The surface covered here is a patch of strands and loops on UreE, a urease accessory protein from Paenibacillus, where a tyrosine and several valines lie among charged side chains. The binder is a nanobody. Nothing is measured at the bench: all structures and outcomes are computed.

Target sequence: MIIEQIVTCLDDISPENRIQRHLEKVYLHSDDLLKRIQRVVTDHGRELGISLIQSASLNHGDVLYMDDSSLIVVEVVPEEVLAIRPRSLQEMGDIAHKLGNRHLPAQFEEDRMLVQYDYLVEDLLKQSDVPYTREKTKVKQPFRPIGHSHG

Starting nanobody: QVQLAESGGGLVQAGGSLRLSCAASGRLSSNYWLGWFRQAPGKERDFVAGIILFSPDKYYADSVKGRFTITRDNYKNTLYLQMDSLKPEDTAVYYCKGAKISLDDESEFRVWGQGTLVTVSS

The two are predicted to dock like this:
């Protein structure tokens, strides 16, 4: 089976329609979400080809296949991240600038900033005395490269 | 370099039980899928049950849900399929399969065991 387009997002399917269908999951690491062309194995041991026709990325909860009886959905594998919780605007500005100068991709949430785990980044956070935690979490959207990317 | 060996097949009466074993040789990373397929005469290999090693979740074909239980002994590096309330339609060659959940290298896509025959008589 070859998947050329994302059908929809799982959250856009009603609970009734989800329950009526057999759920099959494709587990992807966050780094795999940017791959337009890849081969994967589902939680049922089924091999799939992904070959997205357009320059698209995958997200947690993307529906790759849907028929009357089944769904195939992307599930992100949990990975280690540094969750940074600056105490002030000044602290946020300082650490974001330092990480940006190192070309480290980041994601921003209302109350925290996420970066992929790296022991050198953890050392930087300790030296900067910025509150953070090392967490294992599902990174639902890809970390995008800094510098040459266009939004 | 992972190898799989099934055992525990045999002849059993309908309503009976069997336990299949799949011994894995070599190291399995948490990114491996392990599970069971079966092939009845004249049919394709059908999914039976599976796990992914980083997750506690277990996956079953609808036809075996409530009757079959998949388990793993990490210490013995062995996958088990407990088959209860067996029916004549469960008669098949049962195969253990291992695969990485991402197939980036064509040379390491999947490993199959040799198969073990389960016959359920009426």
């Amino acid at each position: 089976m070859i998947i050329e387009q994302i059908v929809t997002c799982l959250d856009d399917i009603s609970p009734e329609n989800r329950i009526q269908r057999h759920l099959e999951k494709v587990y992807l690491h966050s780094d795999d979400l940017l791959k337009r062309i890849q081969r994967v194995v589902t939680d049922h041991g089924r091999e799939l080809g992904i070959s997205l026709i357009q320059s698209a990325s995958l997200n947690h909860g993307d529906v790759l296949y849907m028929d009357d009886s089944s769904l195939i959905v992307v599930e992100v594998v949990p990975e280690e991240v540094l969750a940074i919780r600056p105490r002030s605007l000044q602290e946020m500005g300082d650490i974001a600038h330092k990480l940006g100068n190192r070309h480290l991709p980041a994601q921003f949430e209302e109350d925290r900033m996420l970066v992929q785990y790296d022991y050198l980044v953890e050392d930087l956070l300790k030296q900067s005395d910025v509150p953070y935690t090392r967490e294992k979490t599902k990174v639902k959207q890809p970390f995008r490269p800094i510098g040459h990317s266009h939004g | 370099q992972v190898q799989l060996a099934e055992s525990g097949g045999g002849l059993v009466q309908a309503g009976g039980s069997l336990r299949l074993s799949c011994a894995a040789s070599g190291r399995l990373s948490s990114n491996y899928w392990l599970g069971w397929f079966r092939q009845a005469p004249g049919k394709e290999r059908d999914f039976v049950a599976g796990i992914i090693l980083f997750s506690p979740d277990k996956y079953y074909a609808d036809s075996v849900k409530g009757r079959f239980t998949i388990t793993r002994d990490n210490y013995k590096n062995t996958l088990y399929l407990q088959m209860d309330s067996l029916k004549p339609e469960d008669t098949a060659v049962y195969y253990c399969k291992g695969a990485k959940i991402s197939l980036d290298d064509e040379s390491e896509f999947r490993v199959w065991g040799q198969g073990t025959l389960v016959t359920v008589s009426s």

Numbering is sequential along each chain and follows no antibody scheme. Every swap is made in the current lead, the best binder so far, initially the starting nanobody.

The first mutant carries p.Trp33Tyr and p.Leu103Gln. In CDR1, Trp33 rests against target Val41, Asp43, His44 and Gly45 and hydrogen-bonds to the Asp43 backbone. In CDR3, Leu103 touches target Arg39, Val41 and Glu47. Computationally, this mutant binds comparably to the current lead, which stays. Tyr33 keeps the packing without the hydrogen bond, while Gln103 retains only a backbone bond to target Arg39. New contacts with target Lys35 and Gln38 may offset the losses.

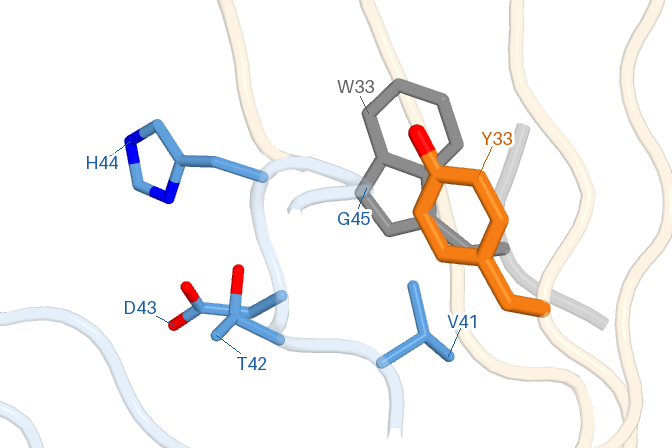
The p.Trp33Tyr swap beside target Val41 to Gly45, with the old side chain gray, the new one orange and target residues blue. These views use one predicted model apiece and draw its polar contacts as dashes; the discussion ignores those that don't recur across predictions.

Next, p.Trp33Tyr comes with the CDR3 swaps p.Ala99Ser, p.Ser102Tyr and p.Leu103Val. Ala99, like Trp33 and Leu103, touches target Val41, and Ser102 grazes target Asp32 and Arg39. This variant shows greatly reduced predicted binding. It has no reliable pose, so contacts cannot reveal which swap is responsible.

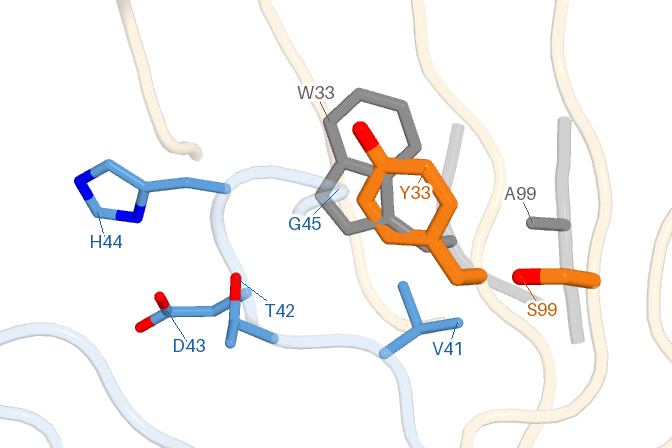
The p.Trp33Tyr and p.Ala99Ser swaps beside target Val41 to Gly45.

In CDR2, p.Ile52Leu alters a residue lying against target Tyr27 and Asp43, while p.Glu106Gln alters a CDR3 residue with no lasting contact. Swap these in and the nanobody ends up a weaker predicted binder. Its placement is uncertain, though leucine's different branching may fit poorly against the tyrosine ring.

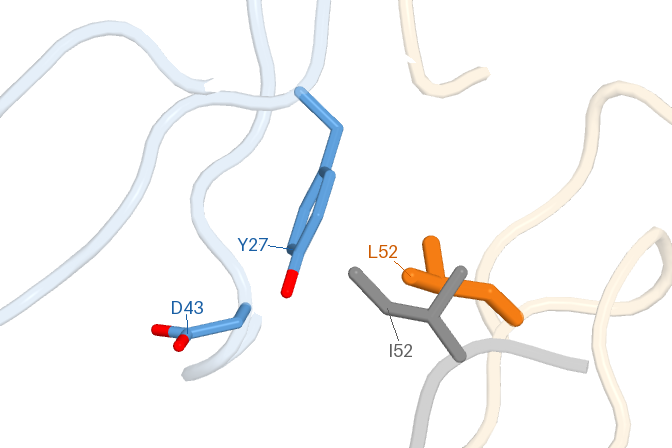
The p.Ile52Leu swap with target Tyr27 and Asp43.

Another mutant combines p.Tyr59Lys, p.Ile101Leu, p.Asp104Ser and p.Glu106Asp. In CDR2, Tyr59 hydrogen-bonds to target Tyr27 and touches Asp43. In CDR3, Ile101 meets target Tyr27 and bonds to the Val41 backbone, Asp104 brushes target Lys35, and Glu106 has no steady partner. Seemingly, predicted affinity is higher, and this becomes the current lead.

Lys59 lies against target Asp43 and His44, where a positive charge may suit the aspartate. Leu101 makes only glancing contacts, but binder Ser102 now meets target Asp32 and hydrogen-bonds to Gln38, and binder Phe54 shifts from target Tyr27 to His29. No single swap can take the credit, and all four carry forward.

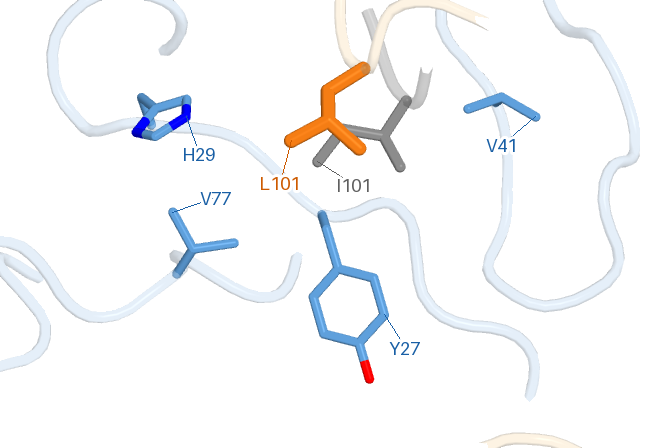
The p.Ile101Leu swap among target Tyr27, His29, Val41 and Val77.

The swaps p.Leu101Glu and p.Ser104Ala revisit CDR3. Leu101 skims target residues including Tyr27 and Val41, and Ser104 skims target Lys35, Ile37 and Gln38. With this pair, the binder is predicted to grip the target far worse. No dependable pose emerges, but a carboxylate could be costly beside those largely nonpolar neighbors of position 101.

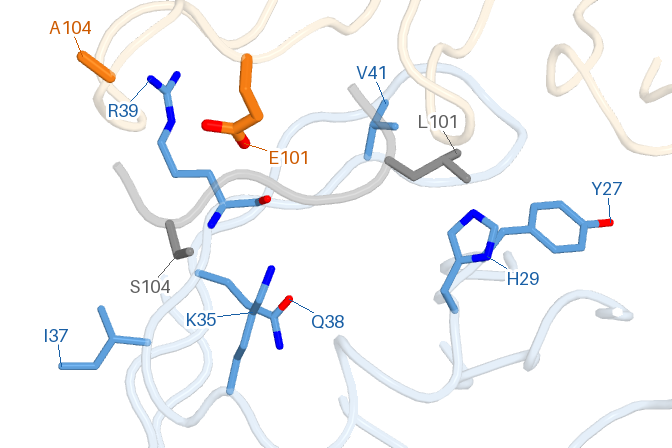
The p.Leu101Glu and p.Ser104Ala swaps, laid onto the earlier design's pose, near target Tyr27, Lys35, Gln38 and Val41.

Now p.Ser30Thr and p.Asn31Gln in CDR1 join p.Leu103Arg and p.Phe109Gly in CDR3. Ser30 grazes target His29, to which Asn31 hydrogen-bonds. Leu103 bonds to the target Arg39 backbone, and Phe109 covers target Arg39, Val40 and Glu47. In this model, the swaps appear to leave the binder no better or worse at binding, so none is kept. The His29 hydrogen bond and the phenyl ring's packing disappear. Arg103 keeps the backbone bond, lies along target Arg39 and forms a salt bridge with Glu47, which may compensate.

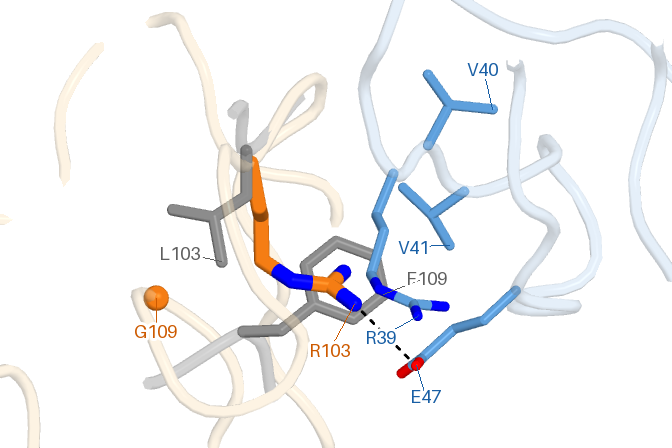
The p.Leu103Arg and p.Phe109Gly swaps with target Arg39, Val40, Val41 and Glu47.

The next pair is p.Phe54Met and p.Leu103Ile. In CDR2, Phe54 touches target His29 and Val77, while Leu103 offers only its backbone bond to target Arg39. Computationally, the mutant binds favorably compared with the current lead, and replaces it. Met54 keeps the Val77 contact, and Ile103 adds packing against Arg39. Binder Leu101 now settles on target Tyr27 and bonds to the Val41 backbone. Beta-branched isoleucine favors an extended backbone and may help CDR3 align with the target strand, although the methionine could also contribute.

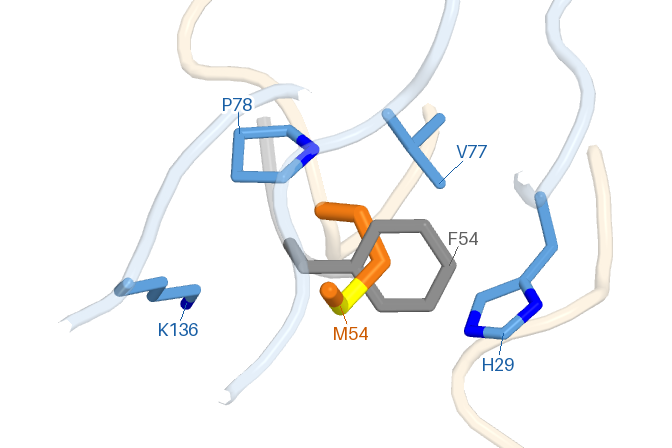
The p.Phe54Met swap near target His29, Val77, Pro78 and Lys136.

Two charges arrive with p.Trp33Glu and p.Ser102Arg. Trp33 covers target Val41 and the Asp43 to Gly45 stretch, while Ser102 engages target Asp32 and Gln38. The variant shows sharply reduced binding in the prediction, and cannot be placed with confidence. Plausibly, glutamate both forfeits a broad aromatic surface and repels target Asp43, but the arginine may share the blame.

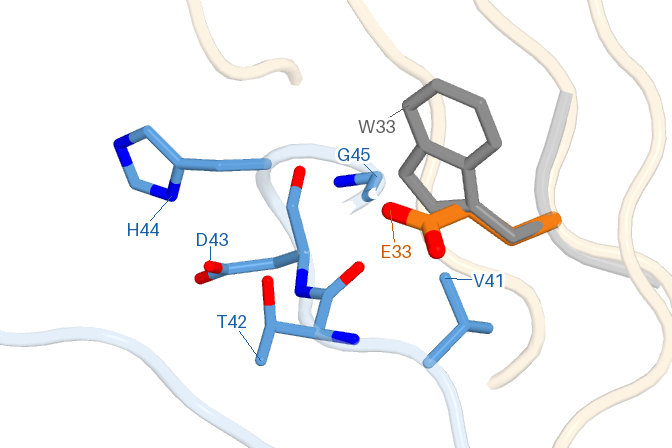
The p.Trp33Glu swap, laid onto the earlier design's pose, beside target Val41 to Gly45.

Within CDR3, p.Lys97His, p.Leu101Phe, p.Ser102His and p.Ile103Ala come together. Lys97 forms a salt bridge with target Glu47 and bonds to the Gly45 backbone, and binder residues 101 to 103 contact target Tyr27, Asp32, Gln38, Arg39 and Val41. Swap in all four and the nanobody is expected to end up a much weaker binder. There is no trustworthy pose, but a shorter, mostly neutral histidine would probably struggle to replace the lysine's salt bridge.

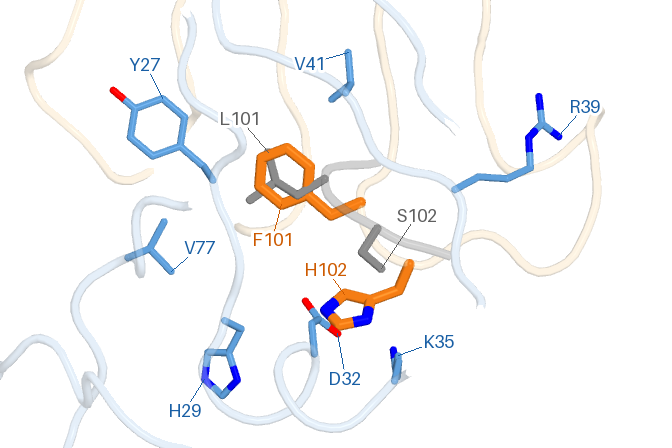
The p.Ser102His and p.Leu101Phe swaps, laid onto the earlier design's pose, near target Tyr27, Asp32, Arg39 and Val41.

Back in CDR2, p.Ile52Phe accompanies p.Lys59Tyr. Ile52 touches target Tyr27, and Lys59 touches target Asp43 while sitting near the like charge of target Lys25. Seemingly, the modelled affinity is lower than the current lead's. Phe52 also reaches target Thr42 and Asp43, and Tyr59 regains its hydrogen bond to Tyr27. However, binder Leu101 loses its hold on target Tyr27 and Val41, suggesting that added bulk in CDR2 unsettles CDR3.

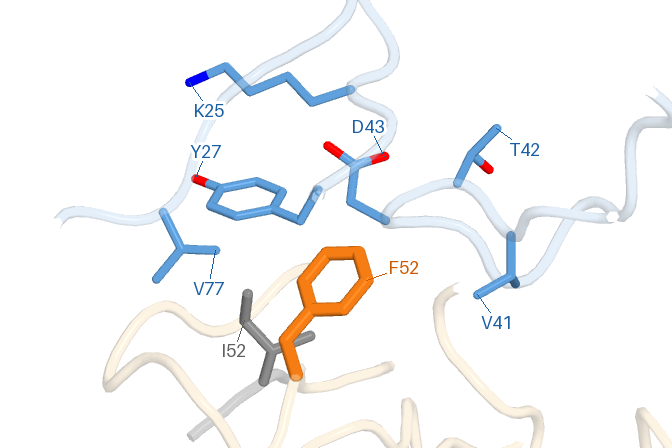
The p.Ile52Phe swap with target Lys25, Tyr27, Thr42 and Asp43.

The following mutant carries p.Ile52Val, p.Asp57Gly, p.Ser102Arg and p.Ser104Gly. In CDR2, Asp57 forms a salt bridge with target Lys25 and hydrogen-bonds to target Tyr27, which Ile52 also touches. Ser102 meets target Asp32 and Gln38, and Ser104 makes only light contact. With these swaps, the binder's predicted grip is far worse. Arg102 and binder Lys59 gain salt bridges to target Asp32 and Asp43, respectively, and Val52 still touches Tyr27. Yet Gly57 has no steady partner, and binder Trp33, Leu101 and Phe109 each lose some packing, which probably outweighs the new charge pairs.

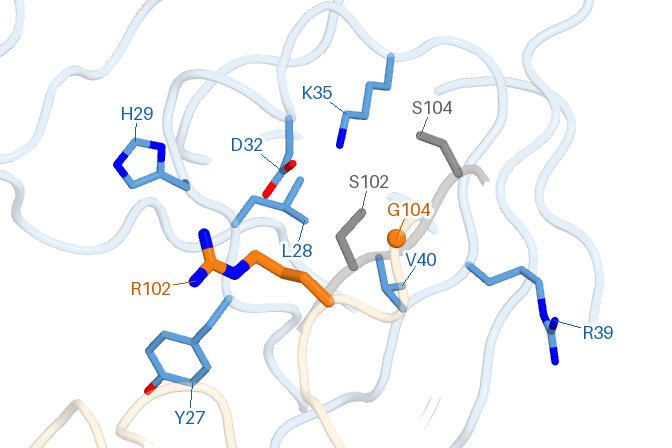
The p.Ser102Arg and p.Ser104Gly swaps near target Leu28, His29, Asp32 and Arg39.

Another CDR3 set is p.Ala99Ile, p.Ser102Asn, p.Ile103Gln and p.Arg110His. The old residues meet, in order, target Val41, Asp32 and Gln38, Arg39, and Glu47, the last through a salt bridge. In this model, the set appears to leave the binder much worse at binding. The pose is unresolved, so crowding at position 99 and lost charge at 110 remain guesses.

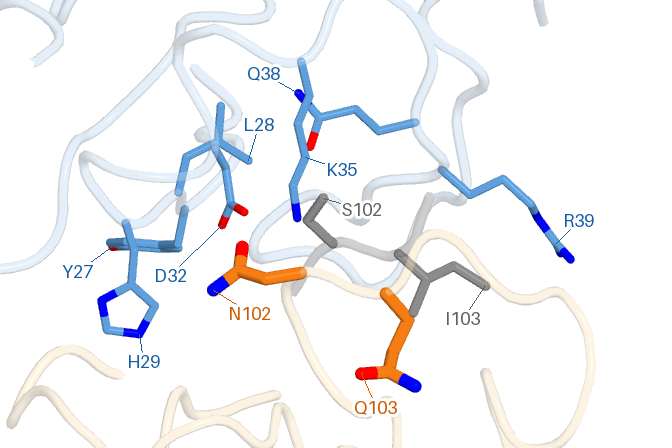
The p.Ser102Asn and p.Ile103Gln swaps near target Asp32, Gln38 and Arg39.

Next come p.Leu101Met and p.Arg110Pro. Leu101 holds target Tyr27 and Val41, while Arg110 pairs with target Glu47 close to the like-charged target Arg39. Computationally, this mutant binds unfavorably compared with the current lead. Met101 preserves leucine's contacts, whereas Pro110 touches Glu47 without a salt bridge, and binder Phe109 loses target Val40 and Glu47. That makes proline the likelier cause.

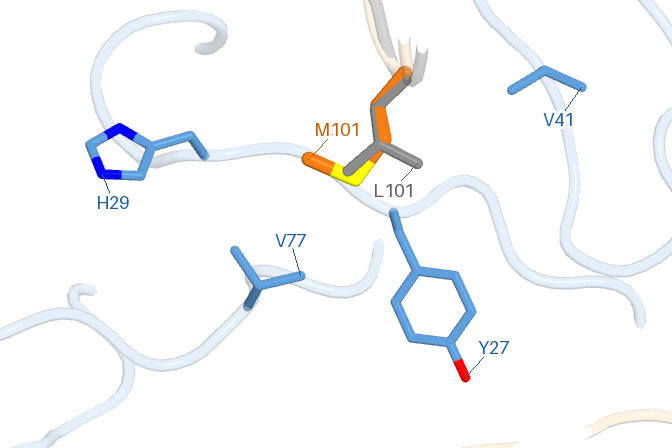
The p.Leu101Met swap among target Tyr27, His29, Val41 and Val77.

The swaps p.Leu101Ile and p.Ile103Leu restore two starting residues. Leu101 rests on target Tyr27 and Ile103 on target Arg39, and both bond to the target's backbone. The variant shows reduced predicted binding. Both backbone bonds survive, and Ile101 adds packing against target Leu28, Val41 and Val77. However, Leu103 no longer lies against Arg39, and binder Asp57 loses its hydrogen bond to Tyr27, losses that may matter more.

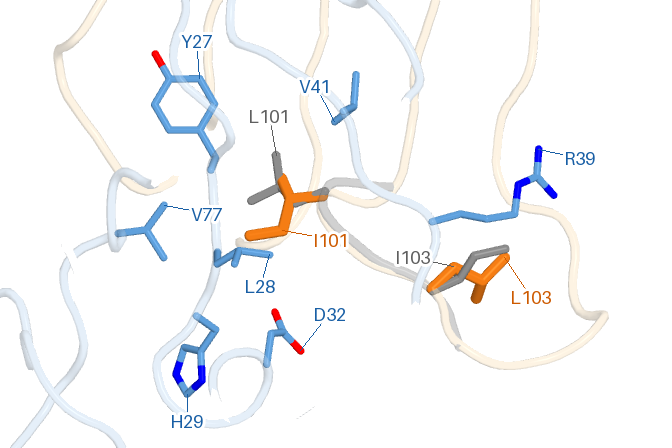
The p.Leu101Ile and p.Ile103Leu swaps near target Tyr27, Leu28, Arg39 and Val41.

A further mutant repeats p.Ile52Phe and p.Lys59Tyr alongside p.Ile103Leu and p.Ser104Asp. Ile52, Lys59 and Ile103 touch target Tyr27, Asp43 and Arg39, respectively, and Ser104 brushes target Lys35, Ile37 and Gln38. Swap these in and the nanobody ends up a far weaker predicted binder. Both rings lie against target Tyr27, and Asp104 forms a salt bridge with Lys35. But binder Leu101 again loses its backbone bond to target Val41, and position 103 loses its packing, so poorer strand pairing is a plausible reason.

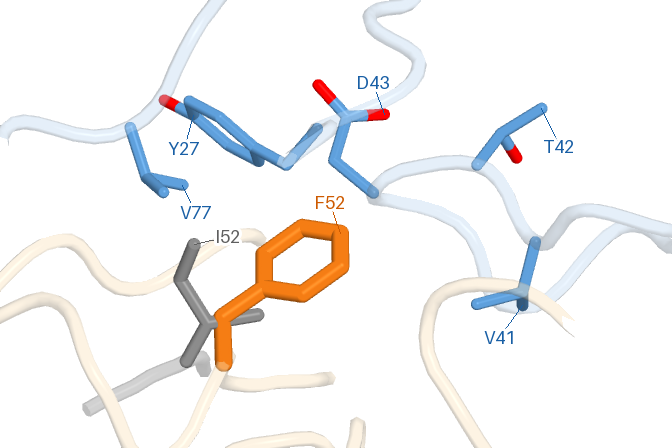
The p.Ile52Phe swap with target Tyr27, Val41, Thr42 and Asp43.

The best design overall carries p.Phe54Met, p.Tyr59Lys, p.Ile101Leu, p.Leu103Ile, p.Asp104Ser and p.Glu106Asp. It is predicted to bind far better than the start, with moderate confidence in the modelled interface.

Final nanobody: QVQLAESGGGLVQAGGSLRLSCAASGRLSSNYWLGWFRQAPGKERDFVAGIILMSPDKKYADSVKGRFTITRDNYKNTLYLQMDSLKPEDTAVYYCKGAKLSISDDSEFRVWGQGTLVTVSS

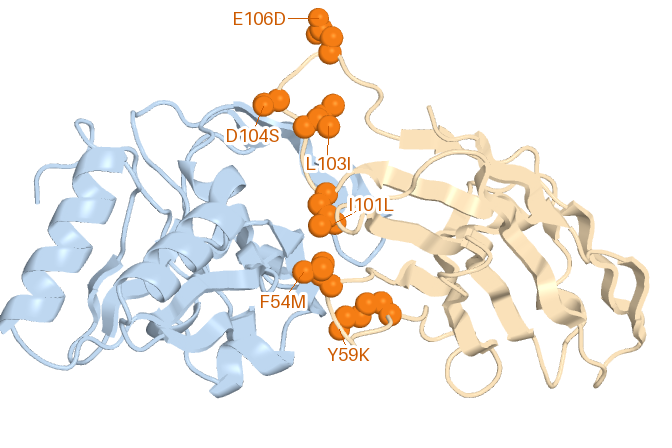
The whole final complex, with the target pale blue, the binder pale orange and side chains that differ from the start as orange spheres.

The predictions favor a CDR3 that pairs backbone to backbone with target Arg39 and Val41, using Ile103 and Leu101 with a small Ser102 between them. They also favor a binder aromatic at 33 over target Val41 and Asp43 to Gly45, a small Ala99 against Val41, and positive Lys97 and Arg110 facing target Glu47. In CDR2, the preferred set is Ile52 on target Tyr27, Met54 on target Val77, Asp57 by target Lys25 and Lys59 by target Asp43.

Because swaps always come in groups, each preference is an inference. On that footing, the predictions argue against acids at binder positions 33 and 101, larger residues at 102, paired aromatics at 52 and 59, and removing the charges at 57, 97 or 110. They also disfavor gaining extra contacts at the expense of CDR3's backbone pairing with the target strand.